User: What is the target, and where does the binder sit?

Expert: It is a TnsA endonuclease N-terminal domain-containing protein from Microbacterium sp. SCN 69-37. The binder, a nanobody, is modelled against a patch of strands and loops with many nonpolar side chains. All structures and binding outcomes here are computational estimates, not measurements.

User: These are the sequences, numbered sequentially rather than by an antibody scheme.

Target: MARAVSIRAEVEWVIGGKHDRRDVLDAADVPFESVDVVRTPSSWKYKRNYEGYYWAATTGSHVWFESLYERAALMRLDRDRRVVGLAAQPMWIHWSGGLGKHAPDFFVRYRGGGAAIVDVKPVR

Starting nanobody: QVQLVESGGGLVQAGGSLRLSCAASGFPSDINPMAWYRQAPGKEREWVAAINTISGRTKYADSVKGRFTISRDNAKNTVYLQMNSLKPEDTAVYYCYVLSLSEYWGQGTQVTVSA

Modelled complex:
Amino acid sequence: MARAVSIRAEVEWVIGGKHDRRDVLDAADVPFESVDVVRTPSSWKYKRNYEGYYWAATTGSHVWFESLYERAALMRLDRDRRVVGLAAQPMWIHWSGGLGKHAPDFFVRYRGGGAAIVDVKPVR
Amino acid sequence: QVQLVESGGGLVQAGGSLRLSCAASGFPSDINPMAWYRQAPGKEREWVAAINTISGRTKYADSVKGRFTISRDNAKNTVYLQMNSLKPEDTAVYYCYVLSLSEYWGQGTQVTVSA
């Protein structure tokens, strides 16, 4: 059986406790800026000095961060006039072919409907 | 603006080696996963290899297992395809590919393997 298969990804998210999952290319209409945080507490490394809630003027709400690098990224995004939506850990992305899964640090919605996922890395 | 730029293609004799590079720029986030596809004249584009750039996990098409190695340099935001023991049937245009919220393709780099 040939495995000339495209790399595929499915996104999994939660709204109001309801879990949903779709091929990423079929999920353009999902309001990822408004979803629940998907990461479970058991995978959570909790350090009081480096995590917390950032109050975002953009959303009029608090957004979770887990490092000072993430807080700095939130501050930059909150000042960006093009950004109209922000959410922490908005989905699981499941890649085909045994490539694993990942929860992005943030989802960003731009004015005009564009979107991006953001993974914050330490500067090095 | 988002760009994927392949390099390293060329002409090589059968049994030889080439190393392809894909440099990514302008992406709003880190790229994950990255993959290589290829398209020979008159044929459908086919998947060759992929890497999860966070975990380092890799996968290969059966036709290239043991001969090709995909790797990354996250500091340079670059992915490589080391191609060893090349065969004439490996002749193709090789494309870098990223699947994020959308699909992104590079312009391609020609690899020609002479008998």

Substitutions are always in the nanobody. What does P28F do? This CDR1 proline rests on target A116.

Expert: It ranks about level with the start, which remains the incumbent, the best design so far. The ring lies against target V118, while framework W47 loses target I7.

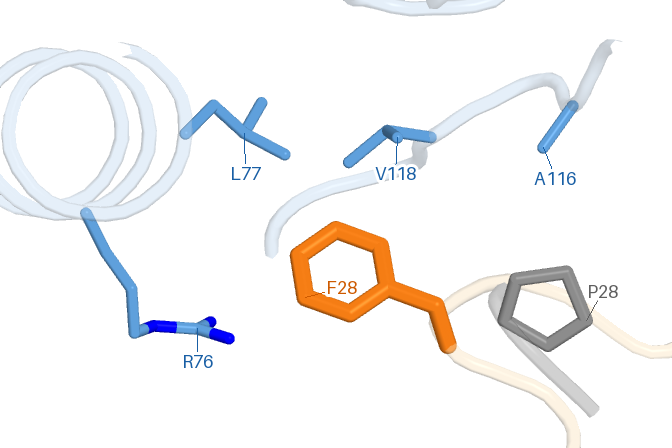
P28F near target A116 and V118, with the old side chain gray, the new one orange and target residues blue. Only one of the repeated predictions is pictured each time, with dashes for its possible hydrogen bonds; a bond that most other predictions lack is treated as absent in the text.

User: And L99A? This CDR3 leucine touches target I7, R8, A9, V24 and L25.

Expert: It is predicted to bind far worse, with no reliable pose. A methyl group is probably too short to span that surface.

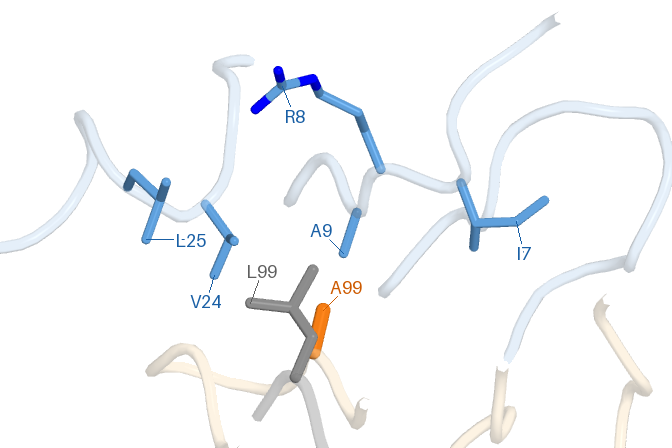
L99A with target I7, R8, A9, V24 and L25.

User: What about D30W+Y97G? D30 in CDR1 forms a salt bridge with target K121, and Y97 in CDR3 grazes target I7.

Expert: The variant scores far below the incumbent and cannot be placed confidently. Either the added bulk or the loss of a tyrosine supporting CDR3 could be responsible.

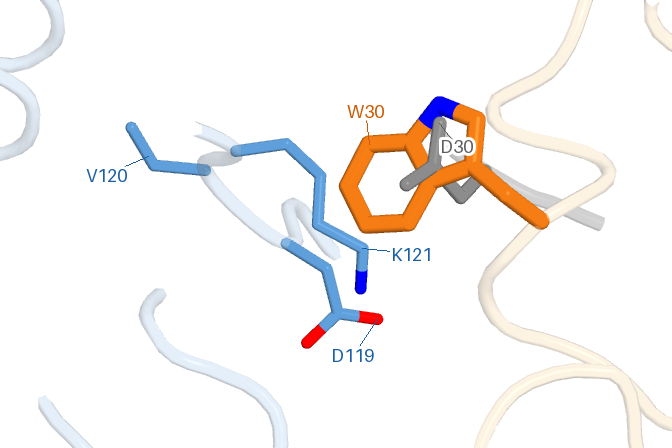
D30W near target D119, V120 and K121, with the variant laid onto the earlier pose.

User: D30P+I51M changes that same aspartate, plus a CDR2 residue that brushes target L99.

Expert: This ranks better and becomes the incumbent. P30 only skims target D119 and K121, and M51 remains peripheral. Nearby, binder S29 gains a hydrogen bond to the target D119 backbone, and P28 reaches target V118. Proline may steady CDR1, though neither substitution is isolated. The salt bridge appears dispensable.

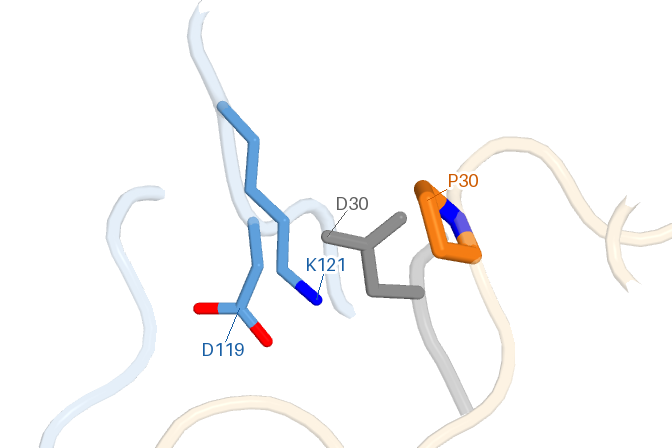
D30P beside target D119 and K121.

User: How does P30K+E103V fare? P30 has those light contacts, and E103 in CDR3 leans on target L25.

Expert: It is computed to be strongly unfavorable, leaving no dependable pose. Lysine near target K121 might be repelled, but the valine could also be at fault.

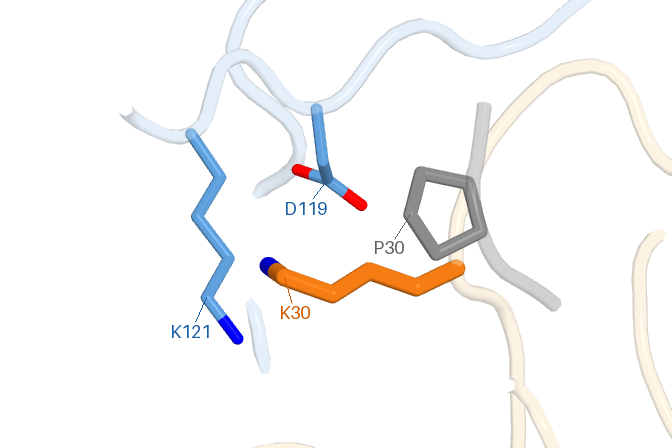
P30K beside target D119 and K121.

User: Consider P33L+I54F. P33 in CDR1 sits on target W95, and I54 in CDR2 meets target H102, D119 and K121.

Expert: The pair ranks far worse, and its placement is uncertain. Enlarging both residues may crowd the interface, but their effects cannot be separated.

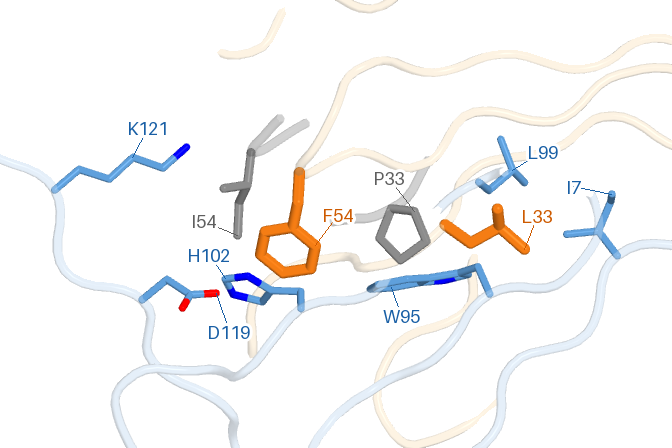
P33L+I54F near target I7, W95, H102 and D119.

User: What of S29M+Y97R? S29 hydrogen-bonds to the backbone of target I117 and D119, while Y97 grazes target I7.

Expert: Predicted binding is much worse, without a settled pose. Methionine lacks serine's hydroxyl, and arginine brings charge near a nonpolar residue, so either might hurt.

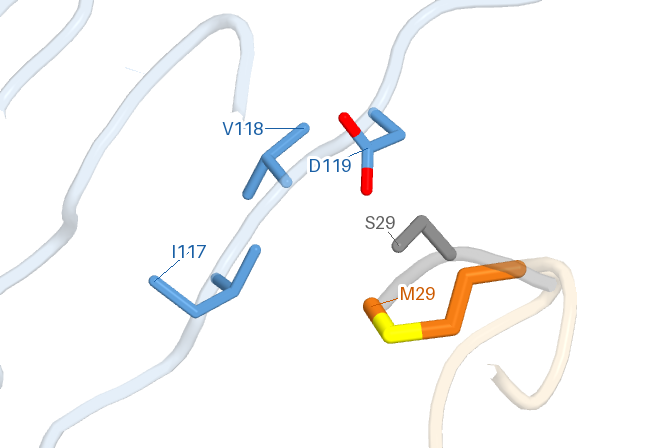
S29M near target I117, V118 and D119, with the variant laid onto the earlier pose.

User: And N32L+L101F? N32 in CDR1 touches target W95, and L101 in CDR3 covers target F107 and A115 through I117.

Expert: It scores far below the incumbent. F101 reaches target V24, F32 and I117, but L32 finds no steady partner, and binder S29 loses its bond to target D119. CDR1 seems to loosen.

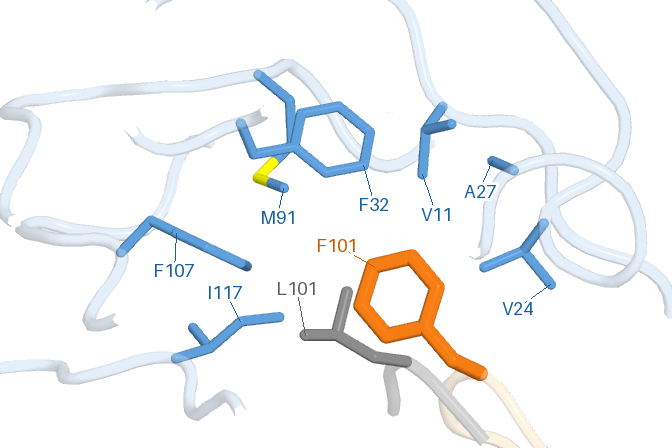
L101F among target V11, V24, F32, F107 and I117.

User: What happens with P33W, replacing the proline on target W95?

Expert: That ranks far worse, and no convincing complex emerges. Tryptophan is probably too large for this spot.

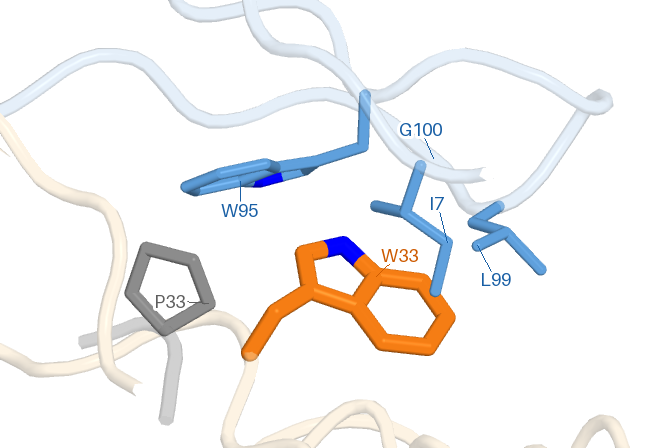
P33W near target I7, W95, L99 and G100.

User: N32L+P33L replaces two neighbors that both touch target W95.

Expert: This variant is predicted to bind better and becomes the incumbent. The pose shifts. L32 packs against target I93 and W95, with a backbone hydrogen bond to W95, and L33 bridges target I7 and W95. Binder N52 and I54 also gather on that tryptophan, while S29 releases target D119. Each leucine appeared earlier in a losing pair, so they may need each other to form this nonpolar cluster.

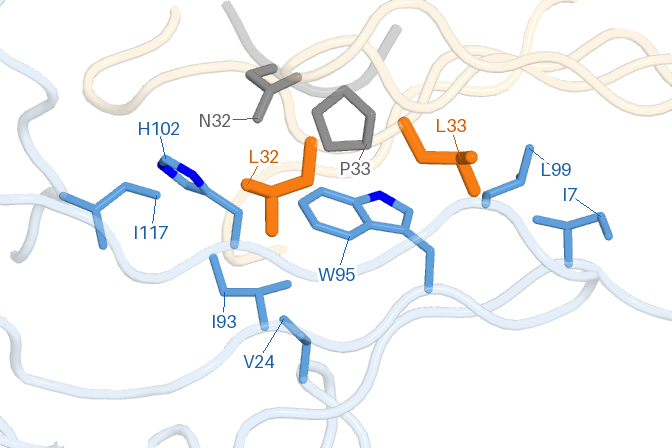
N32L+P33L around target I7, I93 and W95.

User: How about S29D+E103K? S29 bonds to the target I117 backbone, and E103 lies against target L25.

Expert: It scores about the same, so the incumbent stays. D29 merely brushes target A115, and K103 keeps the contact with target L25. Tolerating a charge reversal suggests that position 103 works through its carbon stem.

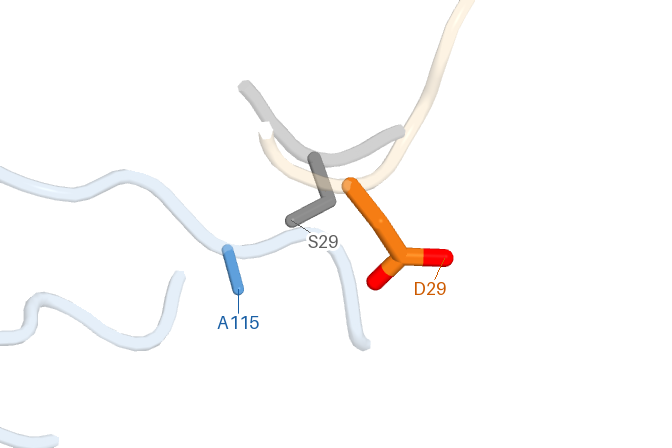
S29D near target A115, with the old binder laid onto the new pose.

User: What does L101F do alone? The leucine now touches target A115.

Expert: It is computed to be favorable and is carried forward. The ring settles among target V11, V24, A27, A28 and F32, apparently filling a hydrophobic pocket that leucine missed. The same substitution lost alongside N32L, so its value probably depends on the remodelled CDR1 and shifted pose.

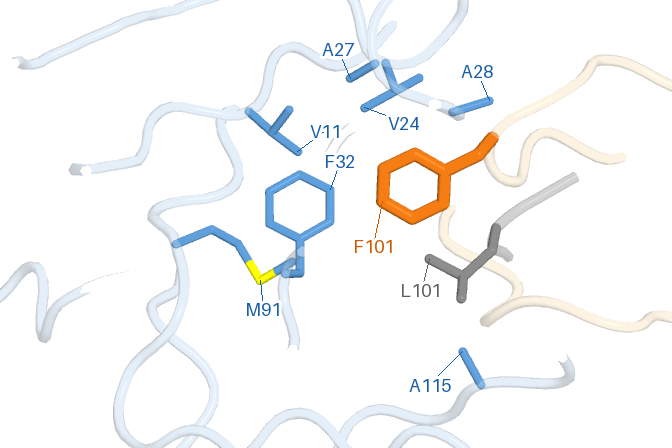
L101F among target V11, V24, A27, A28 and F32.

User: And F101Y, adding a hydroxyl to the ring in that pocket?

Expert: It ranks far worse. Tyrosine keeps target V24, A28 and F32 but loses V11 and A27. The pocket probably offers neither room nor a good partner for the hydroxyl.

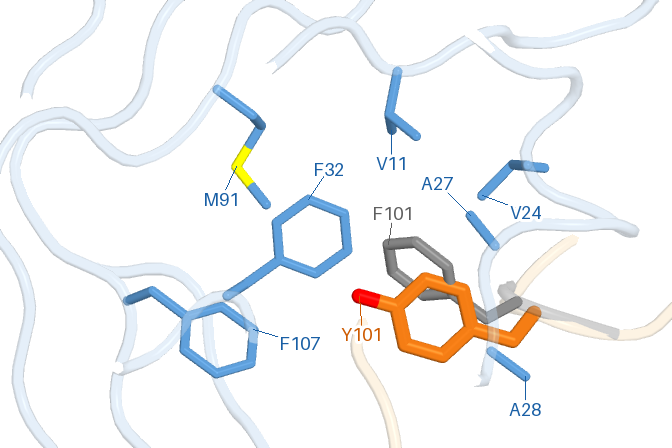
F101Y among target V11, V24, A27, A28 and F32.

User: Take P28D+L99E. P28 shares a backbone hydrogen bond with target A115, and binder L99 contacts target R8, A9, V24 and L25.

Expert: Predicted binding is essentially unchanged, and the incumbent stands. D28 preserves the backbone bond and touches target G114. E99 retains target V24, forms a salt bridge with target R3 and bonds to the target A9 backbone. These polar contacts may replace lost packing, which alanine could not do.

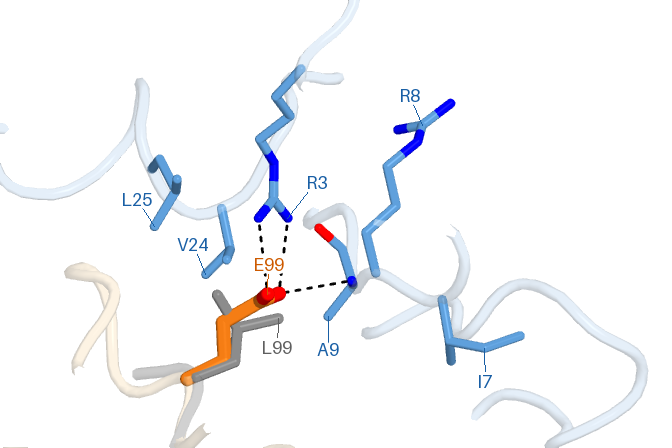
L99E near target R3, A9 and V24.

User: What about S102T, at a CDR3 serine that skims target L25?

Expert: It ranks level and is not kept. Threonine makes equally faint contact, so its extra methyl seems to add little.

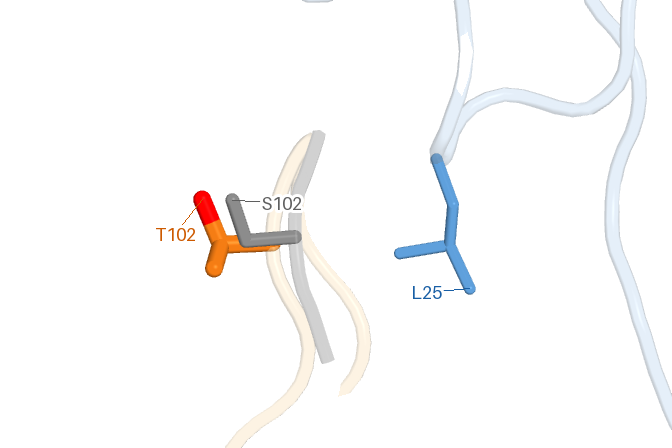
S102T beside target L25.

User: And E103F, where glutamate rests on target L25?

Expert: It scores far below the incumbent, with no trustworthy pose. The contacts do not explain why, though a rigid ring may fit less readily than flexible glutamate or lysine.

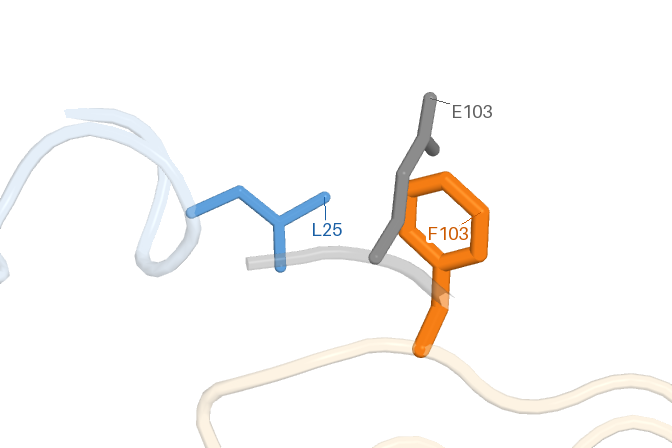
E103F beside target L25.

User: How does P30T+F101Y do? P30 lies along target A115 through I117, and F101 occupies the pocket by target V11 and F32.

Expert: It is predicted to bind much worse. T30 hydrogen-bonds to target I117 and D119, but Y101 leaves the pocket for target F107, A115 and I117, and binder P28 loses its backbone bond. Tyrosine is the likelier cause, since it also loses alone.

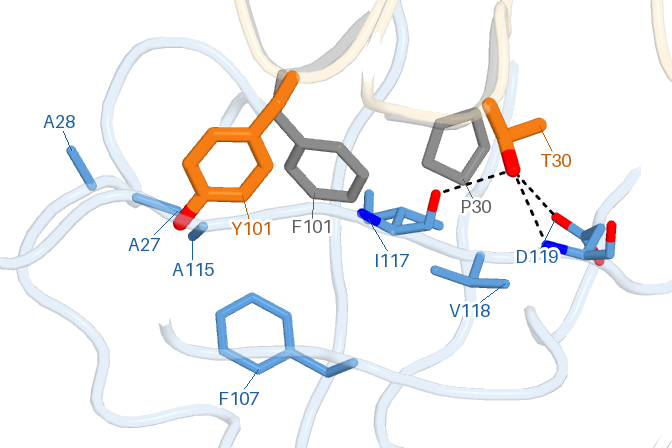
P30T+F101Y near target F107, A115, I117 and D119, with the old binder laid onto the new pose.

User: What about S55Y+L99F? S55 in CDR2 brushes target L99, while the binder's L99 meets target R8, A9, V24 and L25.

Expert: The pair is computed to be strongly unfavorable. Y55 touches target H102 and bonds to the target K101 backbone. F99 keeps leucine's partners, but binder F101 loses target V11. Added bulk at either position may unseat that ring.

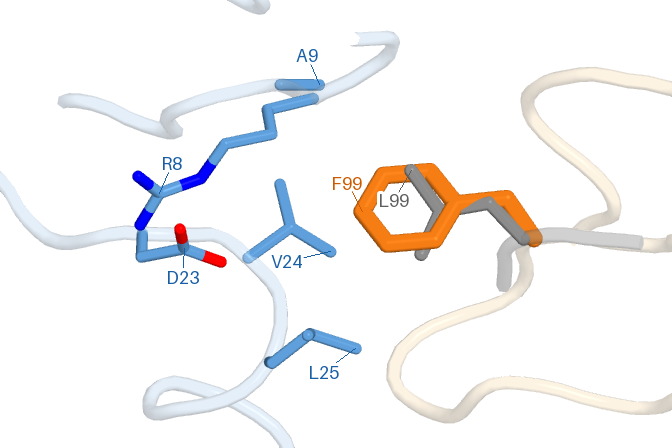
L99F with target R8, A9, V24 and L25.

User: Which design is best overall?

Expert: The one carrying D30P+N32L+P33L+I51M+L101F. It ranks far better than the start and has a confidently predicted interface.

Its sequence is: QVQLVESGGGLVQAGGSLRLSCAASGFPSPILLMAWYRQAPGKEREWVAAMNTISGRTKYADSVKGRFTISRDNAKNTVYLQMNSLKPEDTAVYYCYVLSFSEYWGQGTQVTVSA

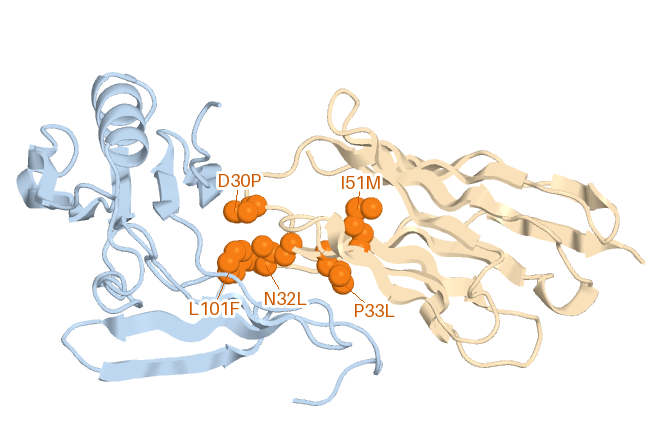
The final complex, with the target pale blue, the binder pale orange and side chains that differ from the start as orange spheres.

User: So what does this target want from a binder?

Expert: The predictions favor two nonpolar anchors. Binder leucines 32 and 33, introduced together, join N52 and I54 around target W95, with L33, W47 and A50 covering target I7. In that pose, phenylalanine at binder 101 fills the pocket by target V11, V24 and F32.

Binder 99 seems to need reach without much bulk, as leucine or glutamate provides. P30 lies along the target strand from A115 to I117, where binder 28 contributes a backbone bond. Binder 103 appears to suit a flexible chain of either charge against target L25.

The clearest substitutions to avoid are tyrosine at 101, alanine at 99, tryptophan at 33 and phenylalanine at 103. Replacing binder Y97 also looks risky, although that evidence comes only from pairs.